Student: The target is a Rieske domain-containing protein from Ignavibacteria: MSDSQFFFICNVADLVEGKGKRFIINDCDVAVFRLNEEISVLSNICPHQKAAIIYDGIIEENKIICPAHSWEFNIKTGCYQDGRHGLDSFEVKVQDGKVFAKIFRKEINW

The starting minibinder is: SLLRMMRRLIQKSKEYVQRLGVSGRIVREIVRDMERIARKARSKREFLREMRKYRARKYKKEGIP

A model of the two together, with the target as the first chain:
């Protein structure tokens, strides 16, 4: 096993309050959100039909509504409204105006 | 607001199906139907539930993922 490392994503200034932005980091398709001075990093792949569209979702309160099929995910945890796992959520670090996240690919080496 | 959220979701839903190459006639049908759902909805929960039900039926009928 190896620990995940933090990867640089973008500058905080690249993010617009209340909107998502798509990045490919460590071969992972991720959606980064800035809301109320908090930054969240989630998988960009909606589990329903695997649409790469979460970054374009509508932020309502603390949830993201996926435009493909109208499912809601918690912006911090990525969970469905009932608490089930939905979108992977990655640990975020902001340092000197730069956004980093522990983005680990889900492939199992074994 | 509820109305603003519904309008934004309908617009993004339109864009989603357009990106998949759905015919203009079918796109117009979908938008019309979603607008009807929006006019009837009394809450965000109700709107989203009805949108998910509609998409499950209509997208399956039209071969939209």
């Amino acid at each position: 096993m190896s620990d995940s490392q933090f990867f640089f994503i973008c500058n905080v200034a690249d993010l617009v309050e209340g909107k998502g932005k798509r990045f490919i980091i460590n071969d992972c398709d991720v959606a980064v959100f800035r809301l109320n001075e908090e930054i969240s990093v989630l998988s960009n792949i909606c589990p329903h039909q695997k649409a790469a569209i979460i970054y374009d979702g509508i932020i309502e309160e603390n949830k993201i509504i996926c435009p493909a099929h109208s499912w809601e995910f918690n912006i911090k945890t990525g969970c469905y409204q009932d608490g089930r796992h939905g979108l992977d959520s990655f640990e975020v670090k902001v340092q000197d105006g730069k956004v980093f996240a522990k983005i680990f690919r889900k492939e199992i080496n074994w | 607001s509820l109305l603003r959220m519904m309008r934004r979701l309908i617009q993004k839903s339109k864009e989603y199906v357009q990106r998949l190459g759905v015919s203009g006639r079918i796109v117009r049908e979908i938008v019309r139907d979603m607008e009807r759902i929006a006019r009837k909805a009394r809450s965000k929960r109700e709107f989203l539930r009805e949108m998910r039900k509609y998409r499950a039926r209509k997208y399956k009928k039209e071969g939209i993922p």

Tutor: Every structure and binding outcome here is a computer prediction, not a laboratory measurement.

Student: The binder's Y16 rests against target I53 and A68. Would Y16F make it bind any differently?

Tutor: No, essentially no differently, by prediction. F16 keeps A68 and loses I53, so the hydroxyl seems dispensable. The starting design remains the current lead.

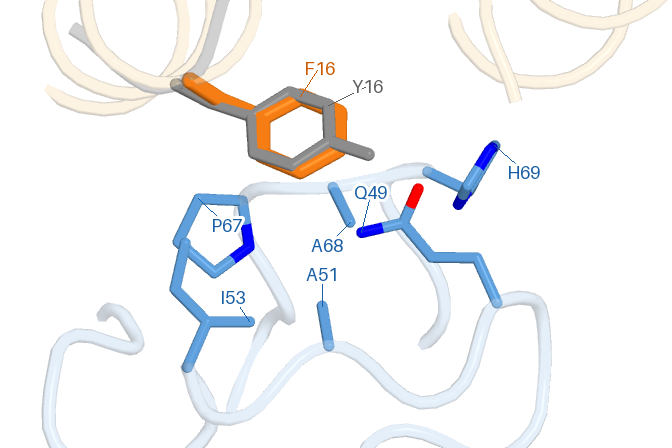
Y16F near target I53 and A68, with the old side chain gray, the new one orange and target residues blue. These views use one predicted model apiece and draw its polar contacts as dashes; the text goes by what most predictions agree on, which may be fewer bonds.

Student: Y16K comes with Y59W, at a tyrosine touching target H69. Is binding diminished?

Tutor: Yes, predicted binding is greatly diminished, with no reliable placement on the target. Lysine may suit the nonpolar I53 and A68 poorly, but either change could be responsible.

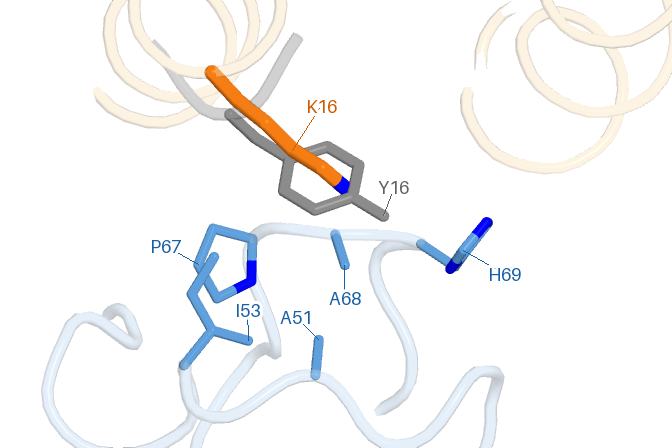
Y16K beside target I53 and A68.

Student: Binder M51 grazes target S70, while R55 touches A68 and H69 and hydrogen-bonds to S70 and the P67 and A68 backbone. Does M51R with R55N bind more tightly?

Tutor: No, about as tightly, as modelled. N55 keeps H69 and the A68 bond, and R51 bonds to S70, perhaps compensating. Elsewhere, binder S13 bonds to the target's P67 backbone, and binder R52 replaces K44 in a salt bridge to E72.

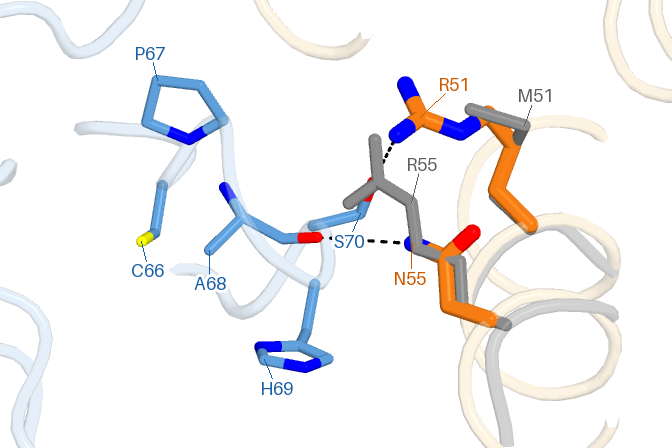
R55N and M51R near target A68, H69 and S70.

Student: Binder L9 nestles against target I58 and I65, and E15 sits near the like-charged target D56. Gain, loss or no change from L9Y with E15S?

Tutor: A large predicted loss, leaving the binding position uncertain. Tyrosine may crowd the isoleucines, though this round cannot separate the changes.

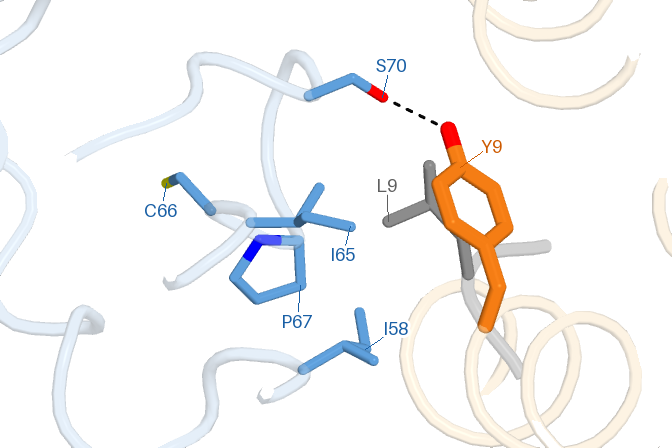
L9Y beside target I58 and I65.

Student: Binder R52 lies along target S70 and W71, hydrogen-bonding to the S70 backbone. Would R52Q alter binding?

Tutor: No, essentially no difference is predicted. Q52 makes the same contacts, suggesting that they need no positive charge.

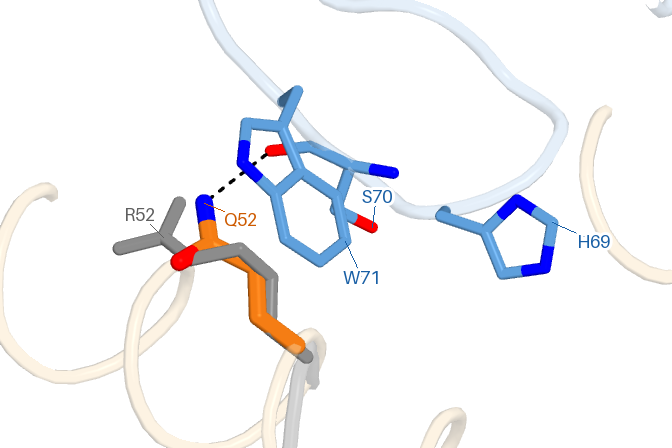
R52Q beside target S70 and W71.

Student: Binder R8 touches target I58, while K12 meets I58 and P67 and forms a salt bridge with D56. Is binding diminished by R8K with K12E?

Tutor: Yes, severely, in the prediction, and no dependable complex emerges. K12E would set a negative charge against D56, a plausible cause, although R8K may contribute.

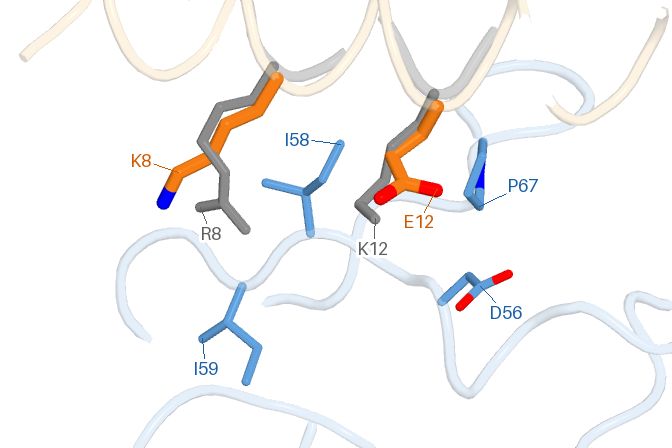
K12E and R8K near target D56 and I58.

Student: Does K12M alone, replacing that partner of target D56, bind more tightly than the current lead?

Tutor: No, it is expected to bind far less tightly, and its placement is uncertain. Methionine is long like lysine but uncharged, so the salt bridge probably matters.

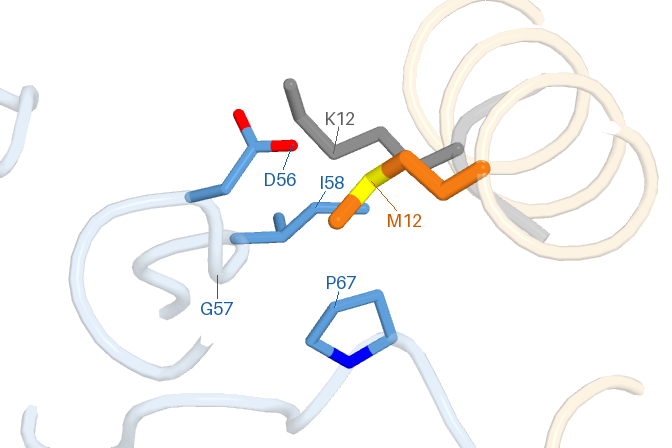
K12M near target D56, I58 and P67.

Student: Binder L48 contacts target I65 and E72. Gain, loss or no change from L48S, together with E15Q near target D56?

Tutor: A predicted loss. S48 only brushes E72, Q15 hardly reaches D56, and binder R52 lets go of target S70 and W71. Losing leucine's nonpolar bulk may loosen this stretch of the third helix.

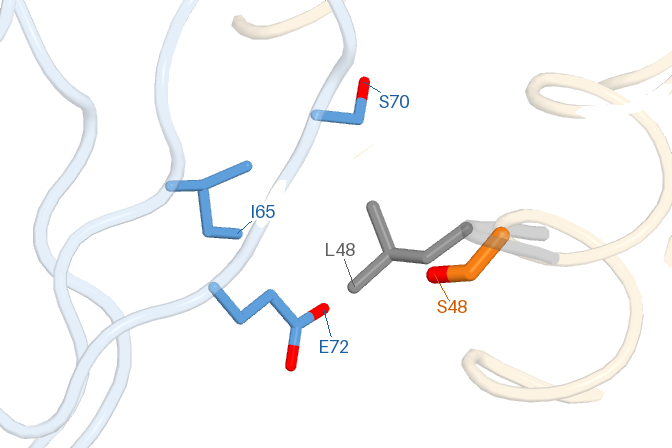
L48S near target I65 and E72.

Student: Would Y16W, at the ring touching target I53 and A68, alter binding when paired with R45Q, at a third-helix residue without lasting target contact?

Tutor: Yes, the pair is predicted to bind more strongly and becomes the current lead. W16 retains both contacts and adds target A51, binder S13 bonds to the P67 backbone, and Q45 finds no steady partner. The broader ring probably covers more nonpolar surface, but its effect is not isolated.

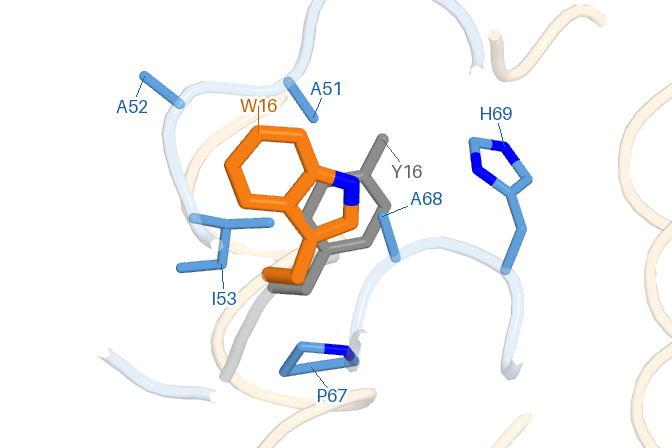
Y16W beside target A51, I53 and A68.

Student: In this lead, R52 still holds target S70 and W71. Is binding diminished in the R52T variant?

Tutor: Yes, computed binding is diminished. T52 merely skims target H69, and binder L48 loses I65. Since glutamine serves here in the earlier round, short, branched threonine probably lacks the reach.

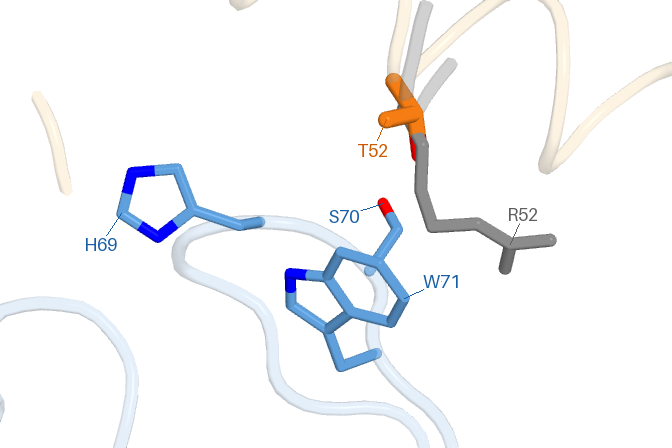
R52T near target H69, S70 and W71.

Student: Does K12H, replacing the lysine against target D56, I58 and P67, bind more tightly?

Tutor: No, far less tightly, by prediction, with no trustworthy bound arrangement. Histidine is shorter and mostly neutral, so it likely cannot sustain the salt bridge.

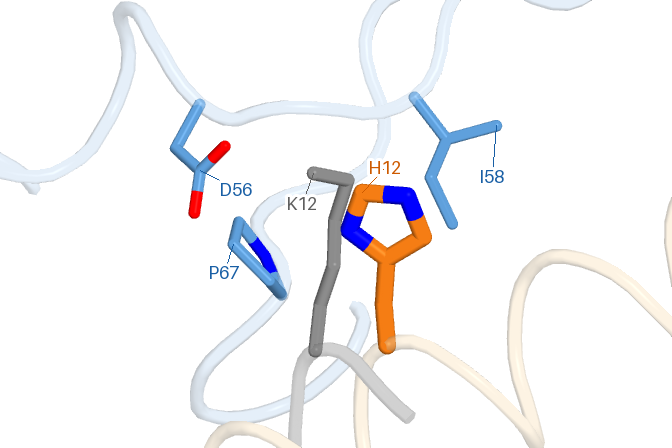
K12H near target D56, I58 and P67.

Student: Gain, loss or no change from L9R with K12V, replacing the leucine on target I58 and I65 and the lysine paired with D56?

Tutor: A large computed loss, and the binder cannot be placed reliably. Charge among the isoleucines and removal of the salt bridge could each hurt.

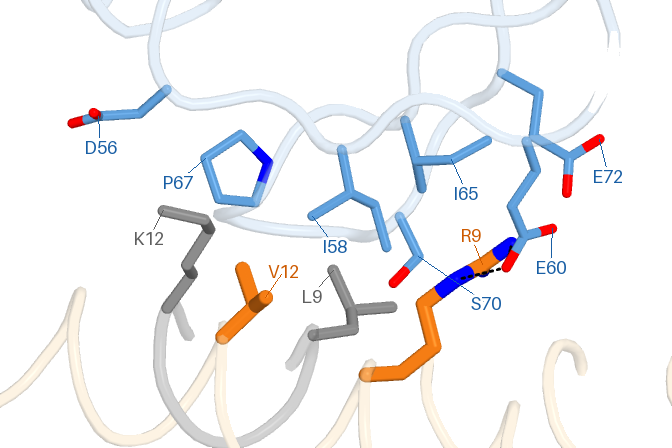
L9R and K12V near target D56, I58 and I65.

Student: M5, early in the binder's first helix, leans on target E60 and I65. Would M5G bind any differently?

Tutor: Yes, much more weakly, as modelled, with no convincing fit. Glycine removes the side chain and tends to destabilize helices, and either effect might explain this.

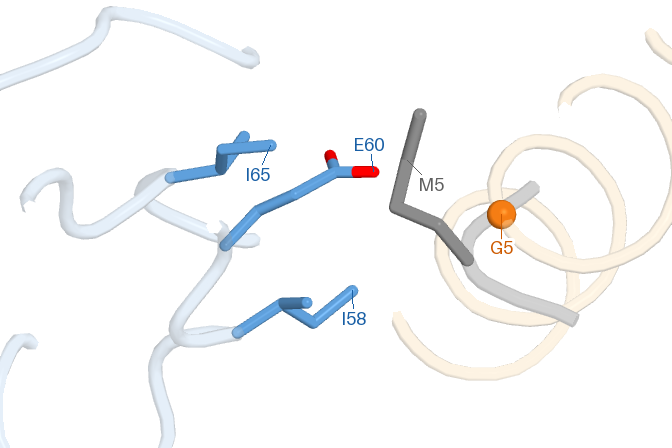
M5G near target E60 and I65.

Student: E15R reverses the binder's negative charge near target D56. Is binding diminished?

Tutor: No, predicted binding is about the same. Binder K12 adds a bond to the D56 backbone, but R15 scarcely meets that aspartate, perhaps too little for their attraction to count.

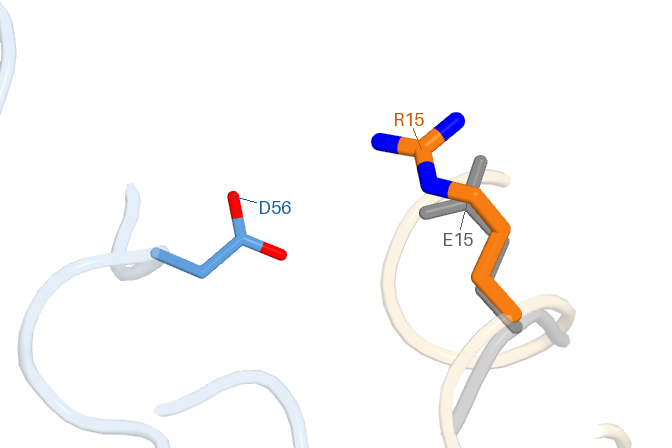
E15R near target D56.

Student: Does L48R, replacing the leucine against target I65 and E72, bind more tightly?

Tutor: No, it is predicted to bind far less tightly, without a well-defined complex. Although E72 offers an opposite charge, the serine and arginine results both suggest that I65 needs a nonpolar neighbor.

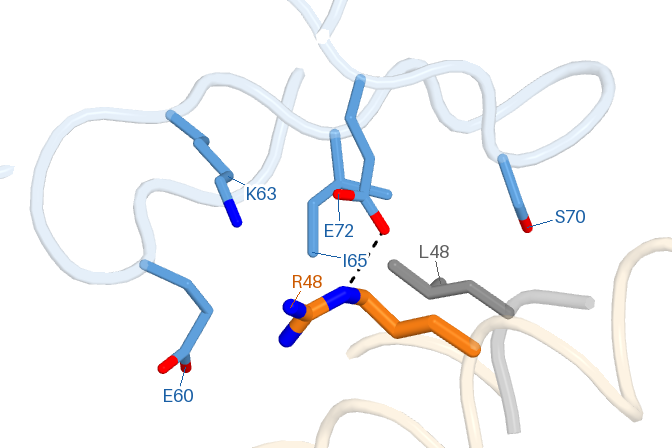
L48R near target I65 and E72.

Student: Gain, loss or no change from E15Q alone, neutralizing the glutamate near target D56?

Tutor: No appreciable change is predicted. Q15 has no persistent contact, and binder Y59 slips off target H69. This points to L48S as the cause of the earlier paired loss, although the lead differs.

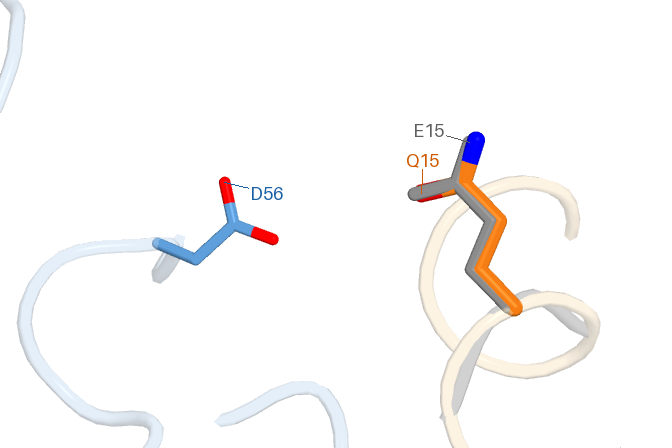
E15Q near target D56.

Student: Binder R55 touches target A68 and H69, bonding to S70 and the P67 and A68 backbone. Would R55Y alter binding?

Tutor: Yes, modelled binding is stronger, making this the current lead. Y55 gives up the backbone bonds but lies against H69 and S70, still hydrogen-bonding to S70. Its stiffer ring may fit this surface better.

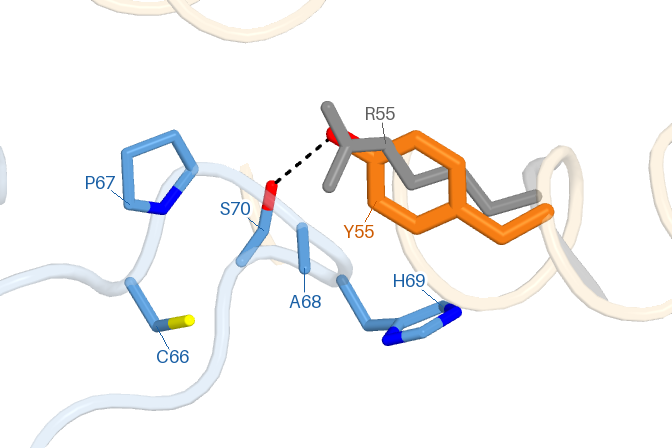
R55Y beside target A68, H69 and S70.

Student: Y55Q replaces that tyrosine on target H69 and S70, while E35R changes a second-helix residue with no stable target contact. Is binding diminished?

Tutor: No, predicted binding is enhanced, and both changes carry forward. Q55 keeps H69 and the S70 bond and regains the A68 backbone bond, while binder L9 adds target P67. Glutamine's amide may match these polar groups well, but E35R could help indirectly.

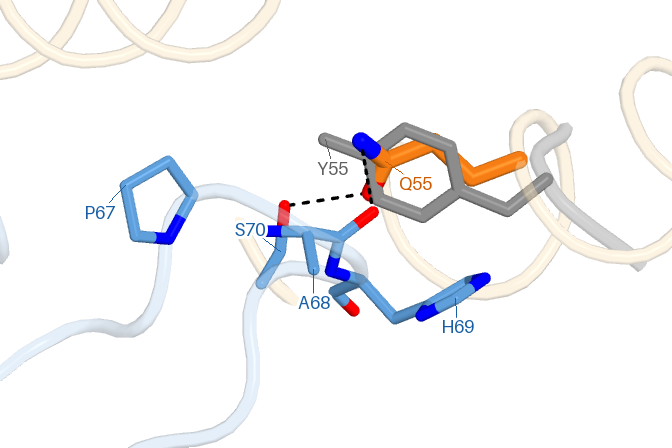
Y55Q beside target A68, H69 and S70.

Student: Which design is best overall?

Tutor: The one carrying Y16W, E35R, R45Q and R55Q, which is predicted to bind far better than the start, with a confidently modelled interface: SLLRMMRRLIQKSKEWVQRLGVSGRIVREIVRDMRRIARKARSKQEFLREMRKYQARKYKKEGIP

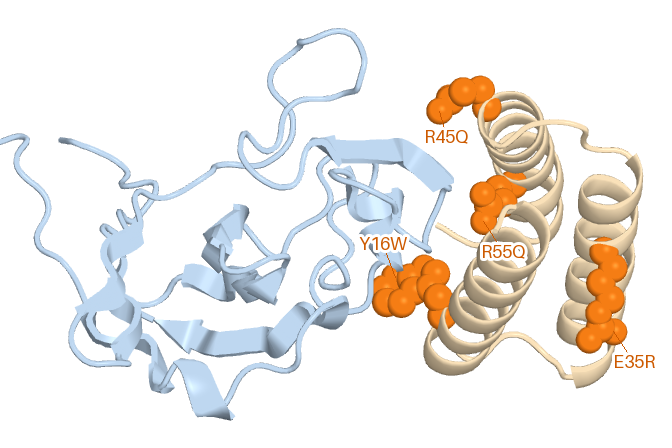
The final complex, with the target pale blue, the binder pale orange and side chains differing from the start as orange spheres.

Student: What does this target want from a binder?

Tutor: The predictions favor nonpolar cover for target I58 and I65, supplied by binder M5, L9 and L48, beside a lysine at 12 that pairs with target D56. They favor an aromatic ring at binder position 16, with tryptophan spanning target A51, I53 and A68 in the best design.

On the binder's third helix, they favor a long polar side chain at 52, arginine or glutamine, reaching target S70 and W71. Position 55 suits a residue that touches H69 and hydrogen-bonds to S70, such as tyrosine or, in the best design, glutamine. Binder K44 and Q45 also engage target E72 there, though their separate worth is untested, and position 15 tolerates either charge or none.

The predictions disfavor replacing K12, stripping position 5 to glycine, shortening 52 to threonine, or putting a polar or charged residue at 48. Tyrosine or arginine at 9 and lysine at 16 also look risky, though that evidence comes only from paired changes.